The target is cytokinin riboside 5'-monophosphate phosphoribohydrolase from flowering plants (Mesangiospermae).

Target sequence: MARQADAFIALPGGYGTLEELLEVITWAQLGIHDKPVGLLNVDGYYNSLLSFIDKAVDEGFIAPSARHIIVSAQNAQELLSKLEV

Starting antibody Fv, numbered sequentially along each chain: VH: EVQLQQSGAELVKPGASVKLSCTASGFSFKGKIMHWVKQRPEQGLEWIGRIDTKNGDTKYDPKFQGKATITADTSSNAAYLQLSSLTSEDTAVYFCARGEDFFMYWGQGTLVTVSS VL: DIVLTQSPASLAVSLGQRATISCRASESLDDKGNSMLHWYQQKPGQPPKLLIYRADILDSGIPTRFSGSGSRTDFTLTINPVEADDVATYYCQQLDEESSAFGGGTKLEIK

The predicted pose of the binder on its target:
Amino acid sequence: MARQADAFIALPGGYGTLEELLEVITWAQLGIHDKPVGLLNVDGYYNSLLSFIDKAVDEGFIAPSARHIIVSAQNAQELLSKLEV
Amino acid sequence: EVQLQQSGAELVKPGASVKLSCTASGFSFKGKIMHWVKQRPEQGLEWIGRIDTKNGDTKYDPKFQGKATITADTSSNAAYLQLSSLTSEDTAVYFCARGEDFFMYWGQGTLVTVSS
Amino acid sequence: DIVLTQSPASLAVSLGQRATISCRASESLDDKGNSMLHWYQQKPGQPPKLLIYRADILDSGIPTRFSGSGSRTDFTLTINPVEADDVATYYCQQLDEESSAFGGGTKLEIK
């Protein structure tokens, strides 16, 4: 997983990437950091994960405010743009 | 399996009221956001309003303030849409939908026909 | 209130070709880096079906020939290649804590 100065970015990857991704999301929920977490969703690689997370929001396991920790885009330029806001 | 089952078609007279139901199954109903959407014949979709089933909080499109009343009953797993003072402009299919940030699940729709 | 303007109102596309549908919002739909713009497909006699949410995330089970792009006020739904099963009306939707709005719809036909 790559880091930018003010954000965390997950590239396409396997279980190790997912473990690190969920760890930094949890740190944001606990207030350990306030940086956004970006998913580089090339060719929709993370679509199923994002769908699961949004179902968890809908079911009440994830607060709607916590959903905003995660942003995604299908290319690096767009993702970096979303992370600057 | 998540399902939203809506009540049957209604034929009503102008000036009357009607109450439509949307019964949920396959999920825990309490703590969900339930929405109502209007679609006139051959027309687009119009959001009416929503209810948070956790606390009964409602929000409405200003266009439907005074026309629509949304309620929910967690003991029967149902959301309701009441339409008052019906006119021909209220002839439409009415959908219920569930979702926090987007409408993940939809009911099959209920046709309401207002005619003299 | 937020207004969504879809264009075109209808289009006819040959099988195997690309269809492009635009949705423009009267104000930015971005909230903390997330675009709160969603796309639905509706066939006659059926309820709408979610295709894409948050501008570019494909819902589970939707074919990869559907894609979404855009941010802030300008959003696009692309169908490539168009298949016969895609004949439907497509709607964009904005949803926030206060309200929701739908675009006027785009009817896709096969020519």
């Amino acid at each position: 997983m790559a880091r930018q100065a003010d954000a965390f970015i997950a590239l396409p990857g396997g279980y190790g990437t997912l473990e690190e991704l969920l760890e930094v999301i949890t740190w944001a929920q606990l207030g350990i950091h306030d940086k956004p977490v970006g998913l580089l969703n090339v060719d929709g690689y993370y679509n199923s994960l994002l769908s699961f997370i949004d179902k968890a929001v809908d079911e009440g396991f994830i607060a709607p405010s916590a959903r905003h920790i995660i942003v995604s885009a299908q290319n690096a330029q767009e993702l970096l743009s979303k992370l600057e806001v | 399996e998540v399902q939203l089952q809506q009540s049957g078609a209604e034929l009503v007279k102008p000036g009357a009221s009607v109450k439509l139901s949307c019964t949920a199954s396959g999920f825990s109903f309490k703590g969900k956001i339930m929405h109502w959407v209007k679609q006139r014949p051959e027309q687009g979709l119009e959001w009416i309003g929503r209810i948070d089933t956790k606390n009964g909080d409602t929000k409405y499109d200003p266009k439907f303030q005074g026309k629509a009343t949304i309620t929910a009953d967690t003991s029967s797993n149902a959301a309701y849409l009441q339409l008052s003072s019906l006119t021909s402009e209220d002839t439409a299919v009415y959908f219920c939908a569930r979702g926090e940030d987007f409408f993940m699940y939809w009911g099959q729709g209920t046709l309401v026909t207002v005619s003299s | 209130d937020i207004v969504l303007t879809q264009s075109p109102a209808s289009l006819a596309v040959s099988l195997g070709q690309r269809a492009t549908i635009s949705c423009r919002a009267s104000e930015s739909l971005d909230d903390k880096g997330n675009s709160m713009l969603h796309w639905y497909q509706q066939k006659p006699g059926q309820p709408p079906k979610l295709l894409i949410y948050r501008a570019d995330i494909l819902d589970s089970g939707i074919p990869t020939r559907f894609s979404g792009s855009g941010s802030r006020t300008d959003f696009t739904l692309t169908i490539n290649p168009v298949e016969a099963d895609d004949v439907a009306t497509y709607y964009c939707q904005q949803l926030d804590e206060e309200s929701s709005a739908f675009g006027g719809g785009t009817k896709l036909e096969i020519k």

All structures and binding effects described here are inferred by computation, not observed.

## Mutant 1: VH 27 and VL 59

With VH phenylalanine 27 changed to methionine and VL aspartate 59 to glutamate, the antibody is predicted to bind about as before. The starting antibody has no reliable docked position to compare against. In the mutant, Met27 in CDR-H1 only grazes target Asp58 and Glu59, and VL Glu59 in CDR-L2 grazes target Ser51. The starting antibody remains the parent sequence.

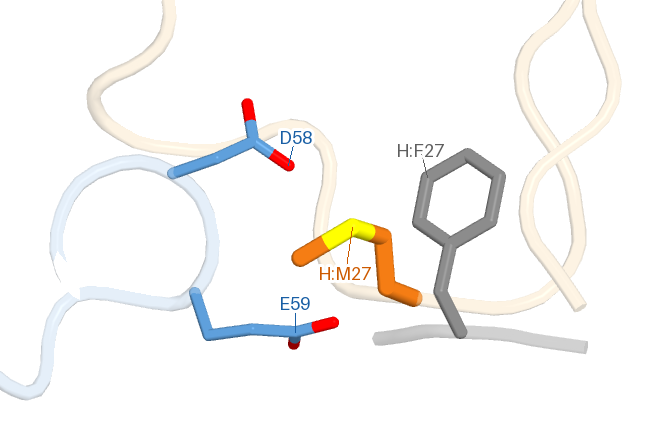
VH phenylalanine 27 to methionine near target Asp58 and Glu59, with the old side chain gray, the new one orange and target residues blue. Dashes in these pictures mark polar contacts in a single prediction; the text counts only contacts that most of the models share.

## Mutant 2: VH 102 and VL 60

For VH phenylalanine 102 to tyrosine with VL serine 60 to asparagine, predicted binding is steady. Tyr102 in CDR-H3 rests against target Asp54, while VL Asn60 brushes target Ser48 and Ser51. Both mutations largely preserve the original chemistry, and neither is kept.

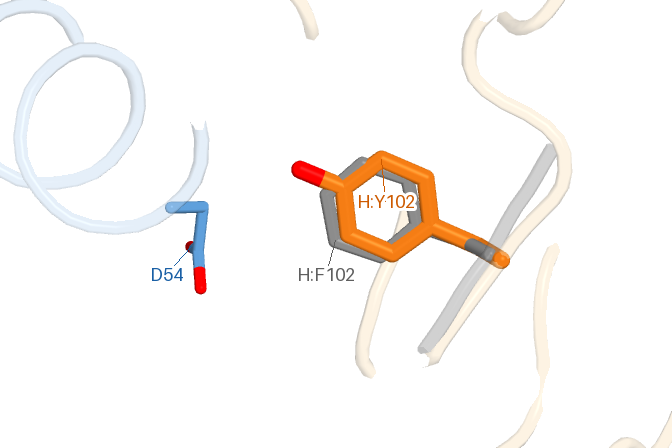
VH phenylalanine 102 to tyrosine, with target Asp54.

## Mutant 3: VH 98, VL 54 and VL 58

Changing VH arginine 98 to glutamate, VL arginine 54 to glycine and VL leucine 58 to isoleucine weakens predicted binding. Neither parent nor mutant docks reliably, so contacts cannot explain the loss, though removing positive charge may be unhelpful against an acidic surface. The parent sequence stands.

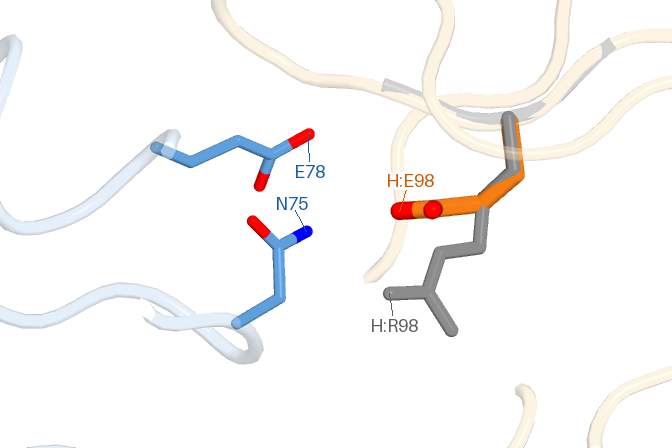
VH arginine 98 to glutamate, with target Asn75 and Glu78 and the old binder laid onto the new pose.

## Mutant 4: VH 102 and VL 53

VH phenylalanine 102 to methionine with VL tyrosine 53 to aspartate is expected to leave binding essentially unchanged. Met102 lies against target Asp54, but the new framework Asp53 brings a negative charge close to that same carboxylate. Packing and repulsion may offset each other, and the mutant is set aside.

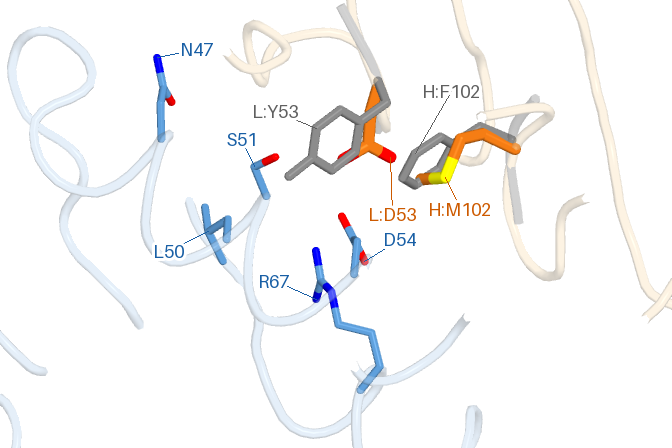
VL tyrosine 53 to aspartate and VH phenylalanine 102 to methionine, with target Asn47, Leu50, Ser51, Asp54 and Arg67.

## Mutant 5: VL 32 and VL 54

Carrying VL lysine 32 to serine and VL arginine 54 to methionine, the antibody is predicted to bind less readily. Positive charge is again removed, here from CDR-L1 and CDR-L2, but without a dependable model of the complex the cause is uncertain. Both mutations are dropped.

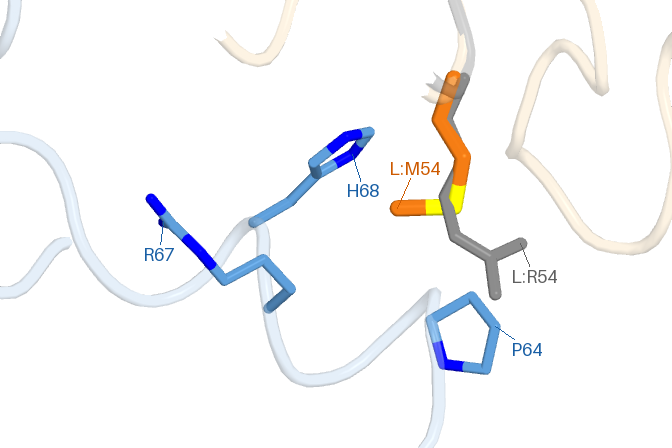
VL arginine 54 to methionine, with target Pro64, Arg67 and His68 and the old binder laid onto the new pose.

## Mutant 6: VL 31 and VL 53

For VL aspartate 31 to tyrosine with VL tyrosine 53 to tryptophan, computed binding is lower. The larger side chains do not settle the antibody into a definite position, so there are no contacts to interpret. The parent sequence is unchanged.

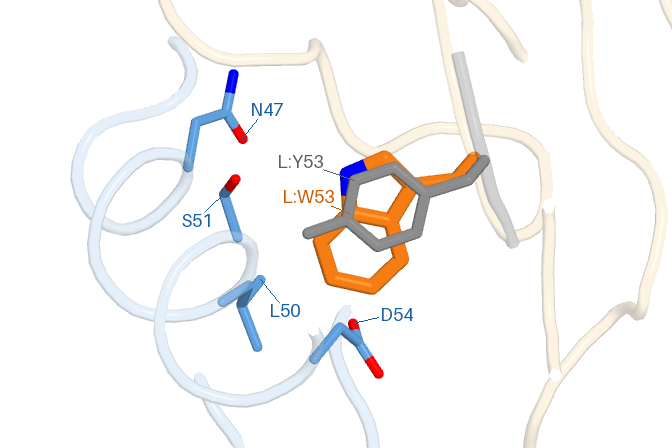
VL tyrosine 53 to tryptophan, with target Asn47, Leu50, Ser51 and Asp54.

## Mutant 7: VL 58 and VL 59

VL leucine 58 to asparagine with VL aspartate 59 to tryptophan improves predicted binding, and the antibody now docks in a defined way. Trp59 lies against target Ser51 and Lys55, a turn apart on one helix, while Asn58 only skims target Asn47. The broad indole offers packing surface that an acidic side chain lacks, making it the likelier contributor, although the mutations are not tested separately. This mutant becomes the parent sequence.

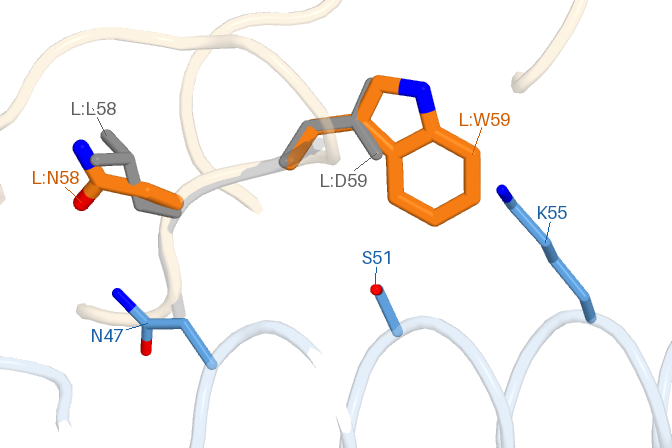
VL aspartate 59 to tryptophan and leucine 58 to asparagine, with target Asn47, Ser51 and Lys55.

## Mutant 8: VL 31, VL 57 and VL 58

VL aspartate 31 to glutamate, isoleucine 57 to glycine and asparagine 58 to serine together are expected to weaken binding. In the parent, Ile57 packs against target Asn47 and Leu50, whereas Asp31 and Asn58 make only glancing contact with target His68 and Asn47, respectively. The mutant no longer docks reliably, plausibly because glycine removes that hydrophobic support. It is not kept.

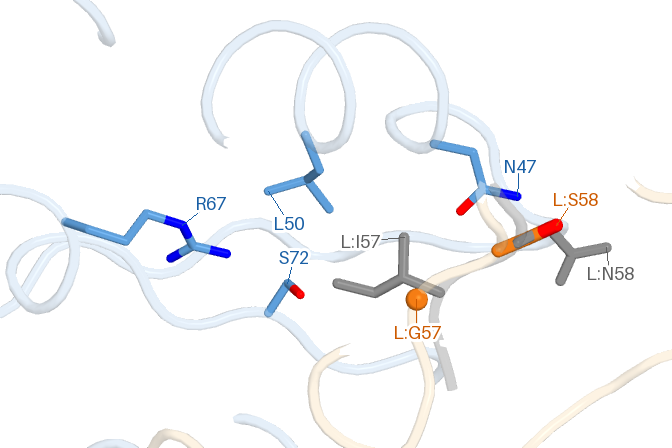
VL isoleucine 57 to glycine and asparagine 58 to serine, with target Asn47, Leu50, Arg67 and Ser72.

## Mutant 9: VH 104, VL 56 and VL 60

With VH methionine 104 changed to phenylalanine, VL aspartate 56 to methionine and VL serine 60 to aspartate, the antibody is predicted to bind less readily, and its placement becomes uncertain. In the parent, Met104 packs against target Asp54 and Asp58, and Ser60 brushes target Ser51 and Lys55. VL Asp56 hydrogen-bonds through its backbone to target Gln74 and, despite nearby target Glu78, forms a salt bridge with Lys82. A rigid ring at 104 or the altered charges could be responsible. The parent sequence stays.

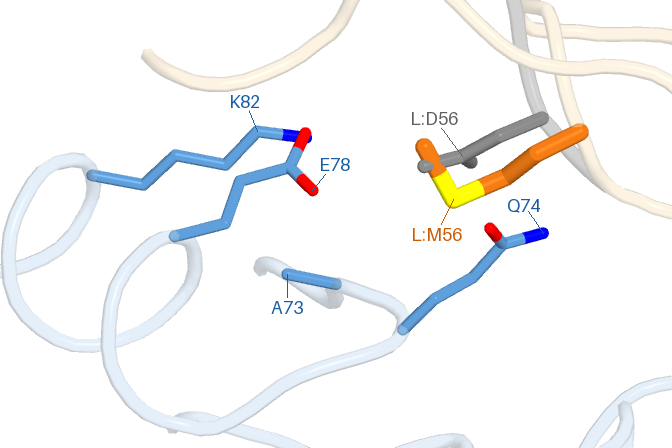
VL aspartate 56 to methionine, with target Ala73, Gln74, Glu78 and Lys82.

## Mutant 10: VH 100 and VL 33

For VH glutamate 100 to valine with VL glycine 33 to arginine, predicted binding is higher. Where Gly33 in CDR-L1 hardly reached the target, Arg33 packs against Pro36, Val71, Lys82, Leu83 and Val85 and hydrogen-bonds to the Lys82 backbone. Arginine seems suited to this spot, with a long aliphatic stem for packing and a tip that donates hydrogen bonds.

VH Val100 keeps the glutamate's contact with target Pro64, sheds a charge near an acidic helix and bonds through its backbone to target Asp58. VL Asn34 gains a hydrogen bond to the target Ile70 backbone, and VL Tyr53 to target Ser51, although VH Asp101 now sits near the like charge of target Asp54. Both mutations enter the parent sequence.

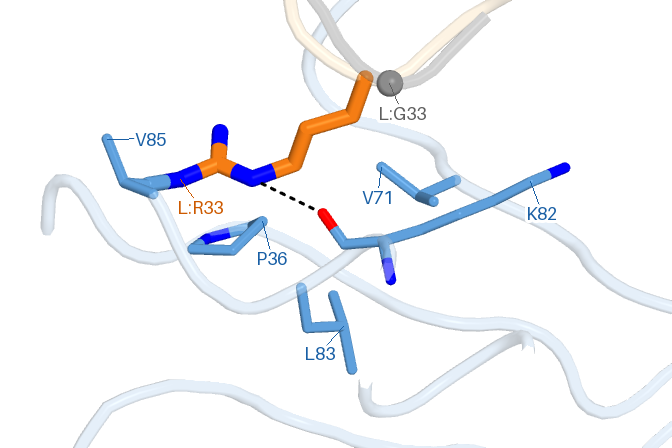
VL glycine 33 to arginine, with target Pro36, Val71, Lys82, Leu83 and Val85.

## Mutant 11: VL 34 and VL 54

VL asparagine 34 to glutamate with VL arginine 54 to lysine weakens predicted binding. Glu34 trades the hydrogen bond to the target Ile70 backbone for one to His68. Lys54 preserves the salt bridge with target Asp54, but loses arginine's packing against target Arg67 while staying near its positive charge. VL Arg33 gains a bond to the target Val85 backbone, but VH Val100 and Met104 lose contacts along the helix bearing target Asp54. Charge alone appears insufficient to hold this arrangement, and the parent sequence is retained.

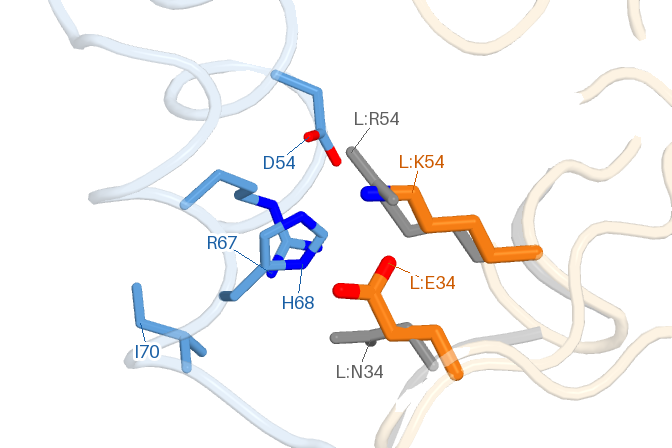
VL arginine 54 to lysine and asparagine 34 to glutamate, with target Asp54, Arg67, His68 and Ile70.

## Mutant 12: VL 33 and VL 59

VL arginine 33 to isoleucine with VL tryptophan 59 to glutamine is expected to weaken binding greatly. The shorter Ile33 reaches only target Val71 and has no side-chain donor for the Lys82 backbone. Gln59 makes no lasting contact where tryptophan covered target Ser51. VH Val100 gains packing on target Val57, but it and VL Tyr53 each lose hydrogen bonding. Shrinking both side chains seems to loosen the wider interface, and the mutant is discarded.

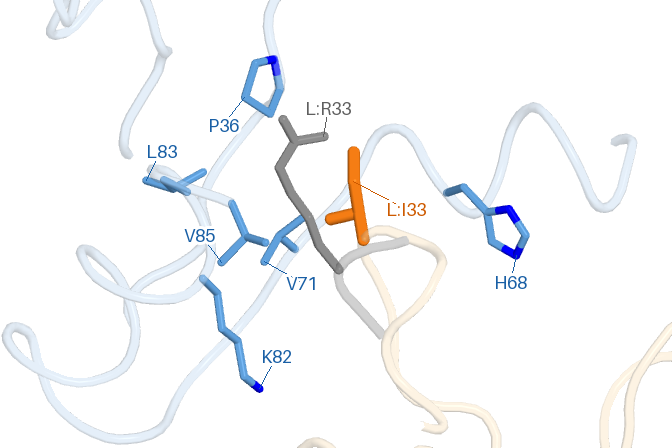
VL arginine 33 to isoleucine, with target Pro36, His68, Val71, Lys82, Leu83 and Val85.

## Mutant 13: VL 29 and VL 53

Given VL leucine 29 to valine and VL tyrosine 53 to threonine, the antibody is predicted to bind more readily. Position 29 has no steady target contact in either form. Tyr53 hydrogen-bonded to target Leu50, Ser51 and Asp54, whereas Thr53 only grazes Asp54, so local contacts do not explain the gain.

Elsewhere, VH Lys32 now packs against target Glu59, VH Val100 against target Val57, and VL Asp31 hydrogen-bonds to target His68. A smaller framework residue may let the loops seat better. This mutant is the new parent sequence.

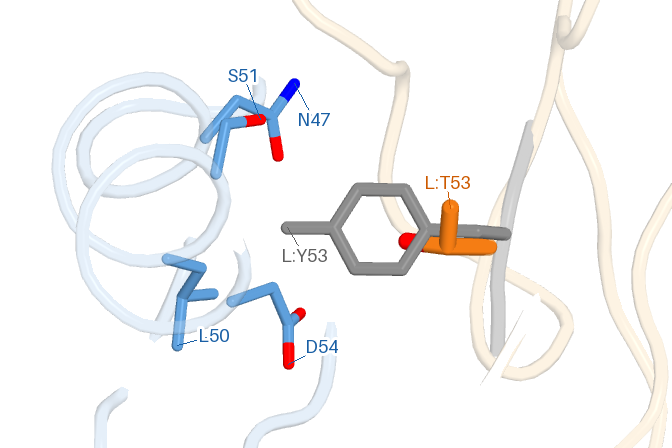
VL tyrosine 53 to threonine, with target Asn47, Leu50, Ser51 and Asp54.

## Mutant 14: VL 34, VL 54 and VL 56

For VL asparagine 34 to arginine, arginine 54 to tyrosine and aspartate 56 to glutamate, computed binding is far lower, and no reliable docking remains. The parent uses these residues to engage the target's Ile70 backbone, Asp54 and Arg67, and Gln74 and Lys82, respectively. Tyrosine cannot form the salt bridge with Asp54, and the other replacements lengthen closely placed side chains. Their separate shares are unknown, and none is kept.

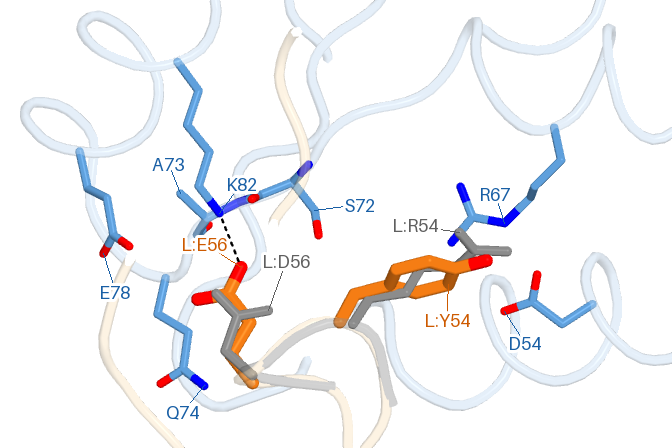
VL aspartate 56 to glutamate and arginine 54 to tyrosine, with target Asp54, Arg67, Gln74, Glu78 and Lys82.

## Mutant 15: VH 100 and VL 56

VH valine 100 to threonine with VL aspartate 56 to tryptophan sharply weakens predicted binding. Thr100 preserves the packing on target Val57 and Pro64 and makes a backbone hydrogen bond to Asp58, so suspicion falls on position 56. Trp56 spreads over target Asn41, Ser72, Ala73 and Gln74, but gives up the backbone bond to Gln74 and the salt bridge with Lys82. VL Asn34 also loses its bond to target Ile70, suggesting that the indole disturbs the fit along this strand. The parent sequence stands.

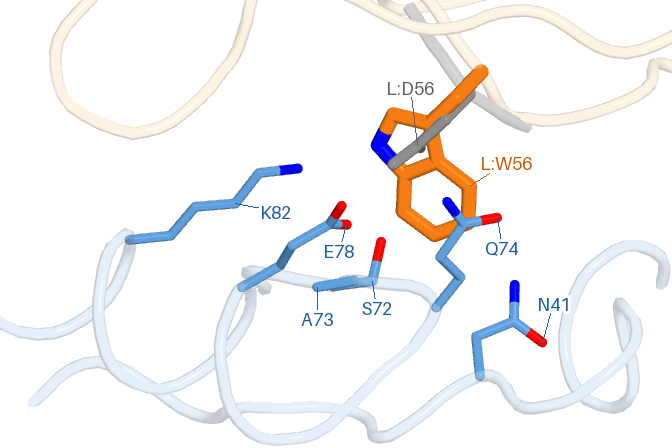
VL aspartate 56 to tryptophan, with target Asn41, Ser72, Ala73, Gln74, Glu78 and Lys82.

## Mutant 16: VH 99 and VL 57

VH glycine 99 to alanine with VL isoleucine 57 to arginine is expected to reduce binding severely. Ala99 in CDR-H3 skims target Asp58 just as glycine did. Arg57 keeps contact with target Leu50 but not Asn47, and puts a charge beside a hydrophobic side chain. VH Lys32 loses target Glu59, and VL Asp31 loses target His68. A poor fit at 57 is plausible, though alanine could also strain its loop. Neither is carried forward.

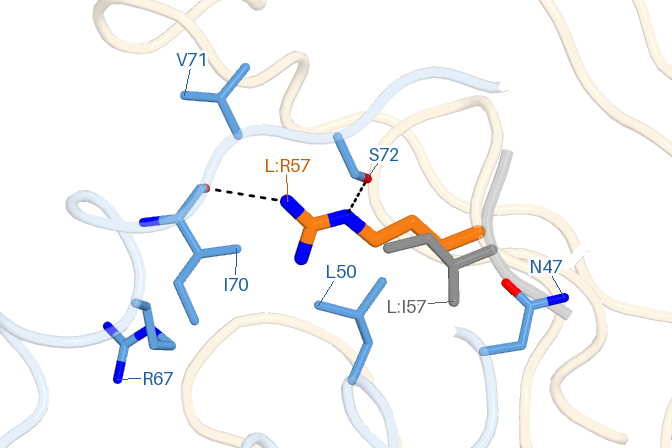
VL isoleucine 57 to arginine, with target Asn47, Leu50, Arg67, Ile70, Val71 and Ser72.

## Mutant 17: VH 103, VL 31 and VL 36

With VH phenylalanine 103 changed to proline, VL aspartate 31 to phenylalanine and VL methionine 36 to glutamate, the antibody is predicted to bind more readily. Phe31 gives up aspartate's hydrogen bond to target His68 and packs against it with an aromatic ring, while Glu36 newly brushes the same histidine. Position 103 has no steady target contact before or after, though proline may stiffen CDR-H3. The gain cannot be assigned to one mutation, and it comes despite the loss of the salt bridge between VL Asp56 and target Lys82. All three join the parent sequence.

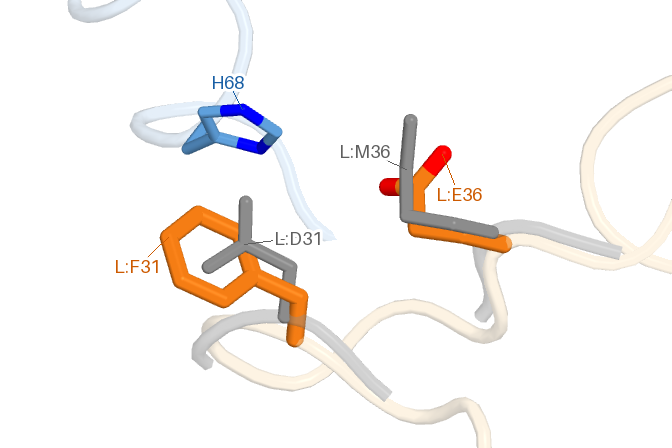
VL aspartate 31 to phenylalanine and methionine 36 to glutamate, with target His68.

## Mutant 18: VH 98 and VL 57

For VH arginine 98 to lysine with VL isoleucine 57 to leucine, predicted binding is lower. Lys98 preserves the salt bridges with target Asp58 and Glu59 and adds packing on Asp58, and VH Lys32 also gains contact with Glu59. Leu57, however, touches target Leu50 without reaching Asn47. Isoleucine's branching pattern may matter as well as its hydrophobicity, though the lysine could share the cost. The parent sequence is kept.

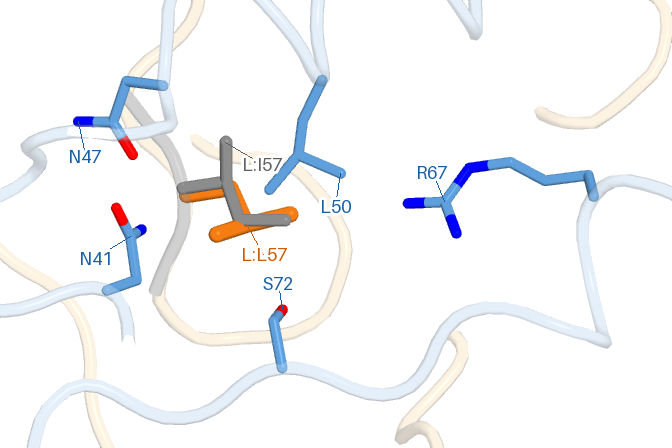
VL isoleucine 57 to leucine, with target Asn41, Asn47, Leu50, Arg67 and Ser72.

## What the target favors

The best design is mutant 17, which also carries the mutations of mutants 7, 10 and 13. It docks with confidence and is predicted to bind far better than the starting antibody.

Final sequence: VH: EVQLQQSGAELVKPGASVKLSCTASGFSFKGKIMHWVKQRPEQGLEWIGRIDTKNGDTKYDPKFQGKATITADTSSNAAYLQLSSLTSEDTAVYFCARGVDFPMYWGQGTLVTVSS VL: DIVLTQSPASLAVSLGQRATISCRASESVDFKRNSELHWYQQKPGQPPKLLITRADINWSGIPTRFSGSGSRTDFTLTINPVEADDVATYYCQQLDEESSAFGGGTKLEIK

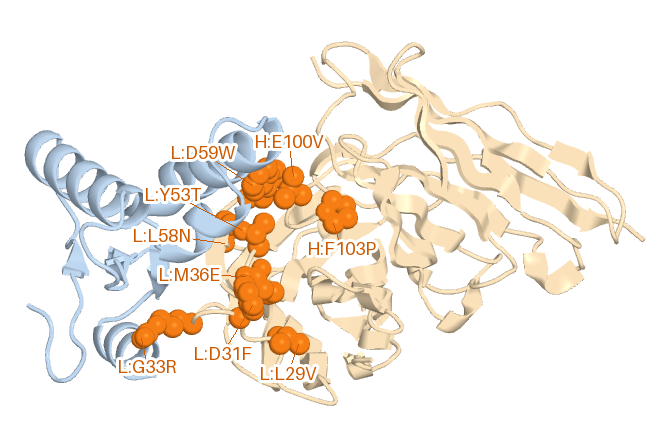
The whole final complex, with the target pale blue, the binder pale orange and side chains that differ from the start as orange spheres.

Along the target helix from Asn47 to Glu59, the predictions favor positive charge opposite the acidic residues: VH Arg98 pairs with Asp58 and Glu59, and VL Arg54 with Asp54. Nonpolar side chains cover the same helix, with isoleucine at VL 57 against Asn47 and Leu50, tryptophan at VL 59 over Ser51, Asp54 and Lys55, and VH Val100, Phe102 and Met104 around Asp54 to Asp58.

Beyond that helix, they favor a long hydrogen-bond donor at VL 33, reaching past target Pro36 and Val71 to the backbone of Lys82 and Leu83. Compact polar residues at VL 34 and 56 suit target Ile70 and Gln74. Phenylalanine at VL 31, beside target His68, and a small residue at VL 53 also belong to the favored combination.

The predictions argue against enlarging VL 34 or 56, shrinking VL 33 and 59, or replacing VL Ile57, VL Arg54 or VH Arg98, even conservatively. Because every mutant combines mutations, these preferences are inferences, firmest at VL 54, 56 and 57, where several different replacements each accompany weaker predicted binding.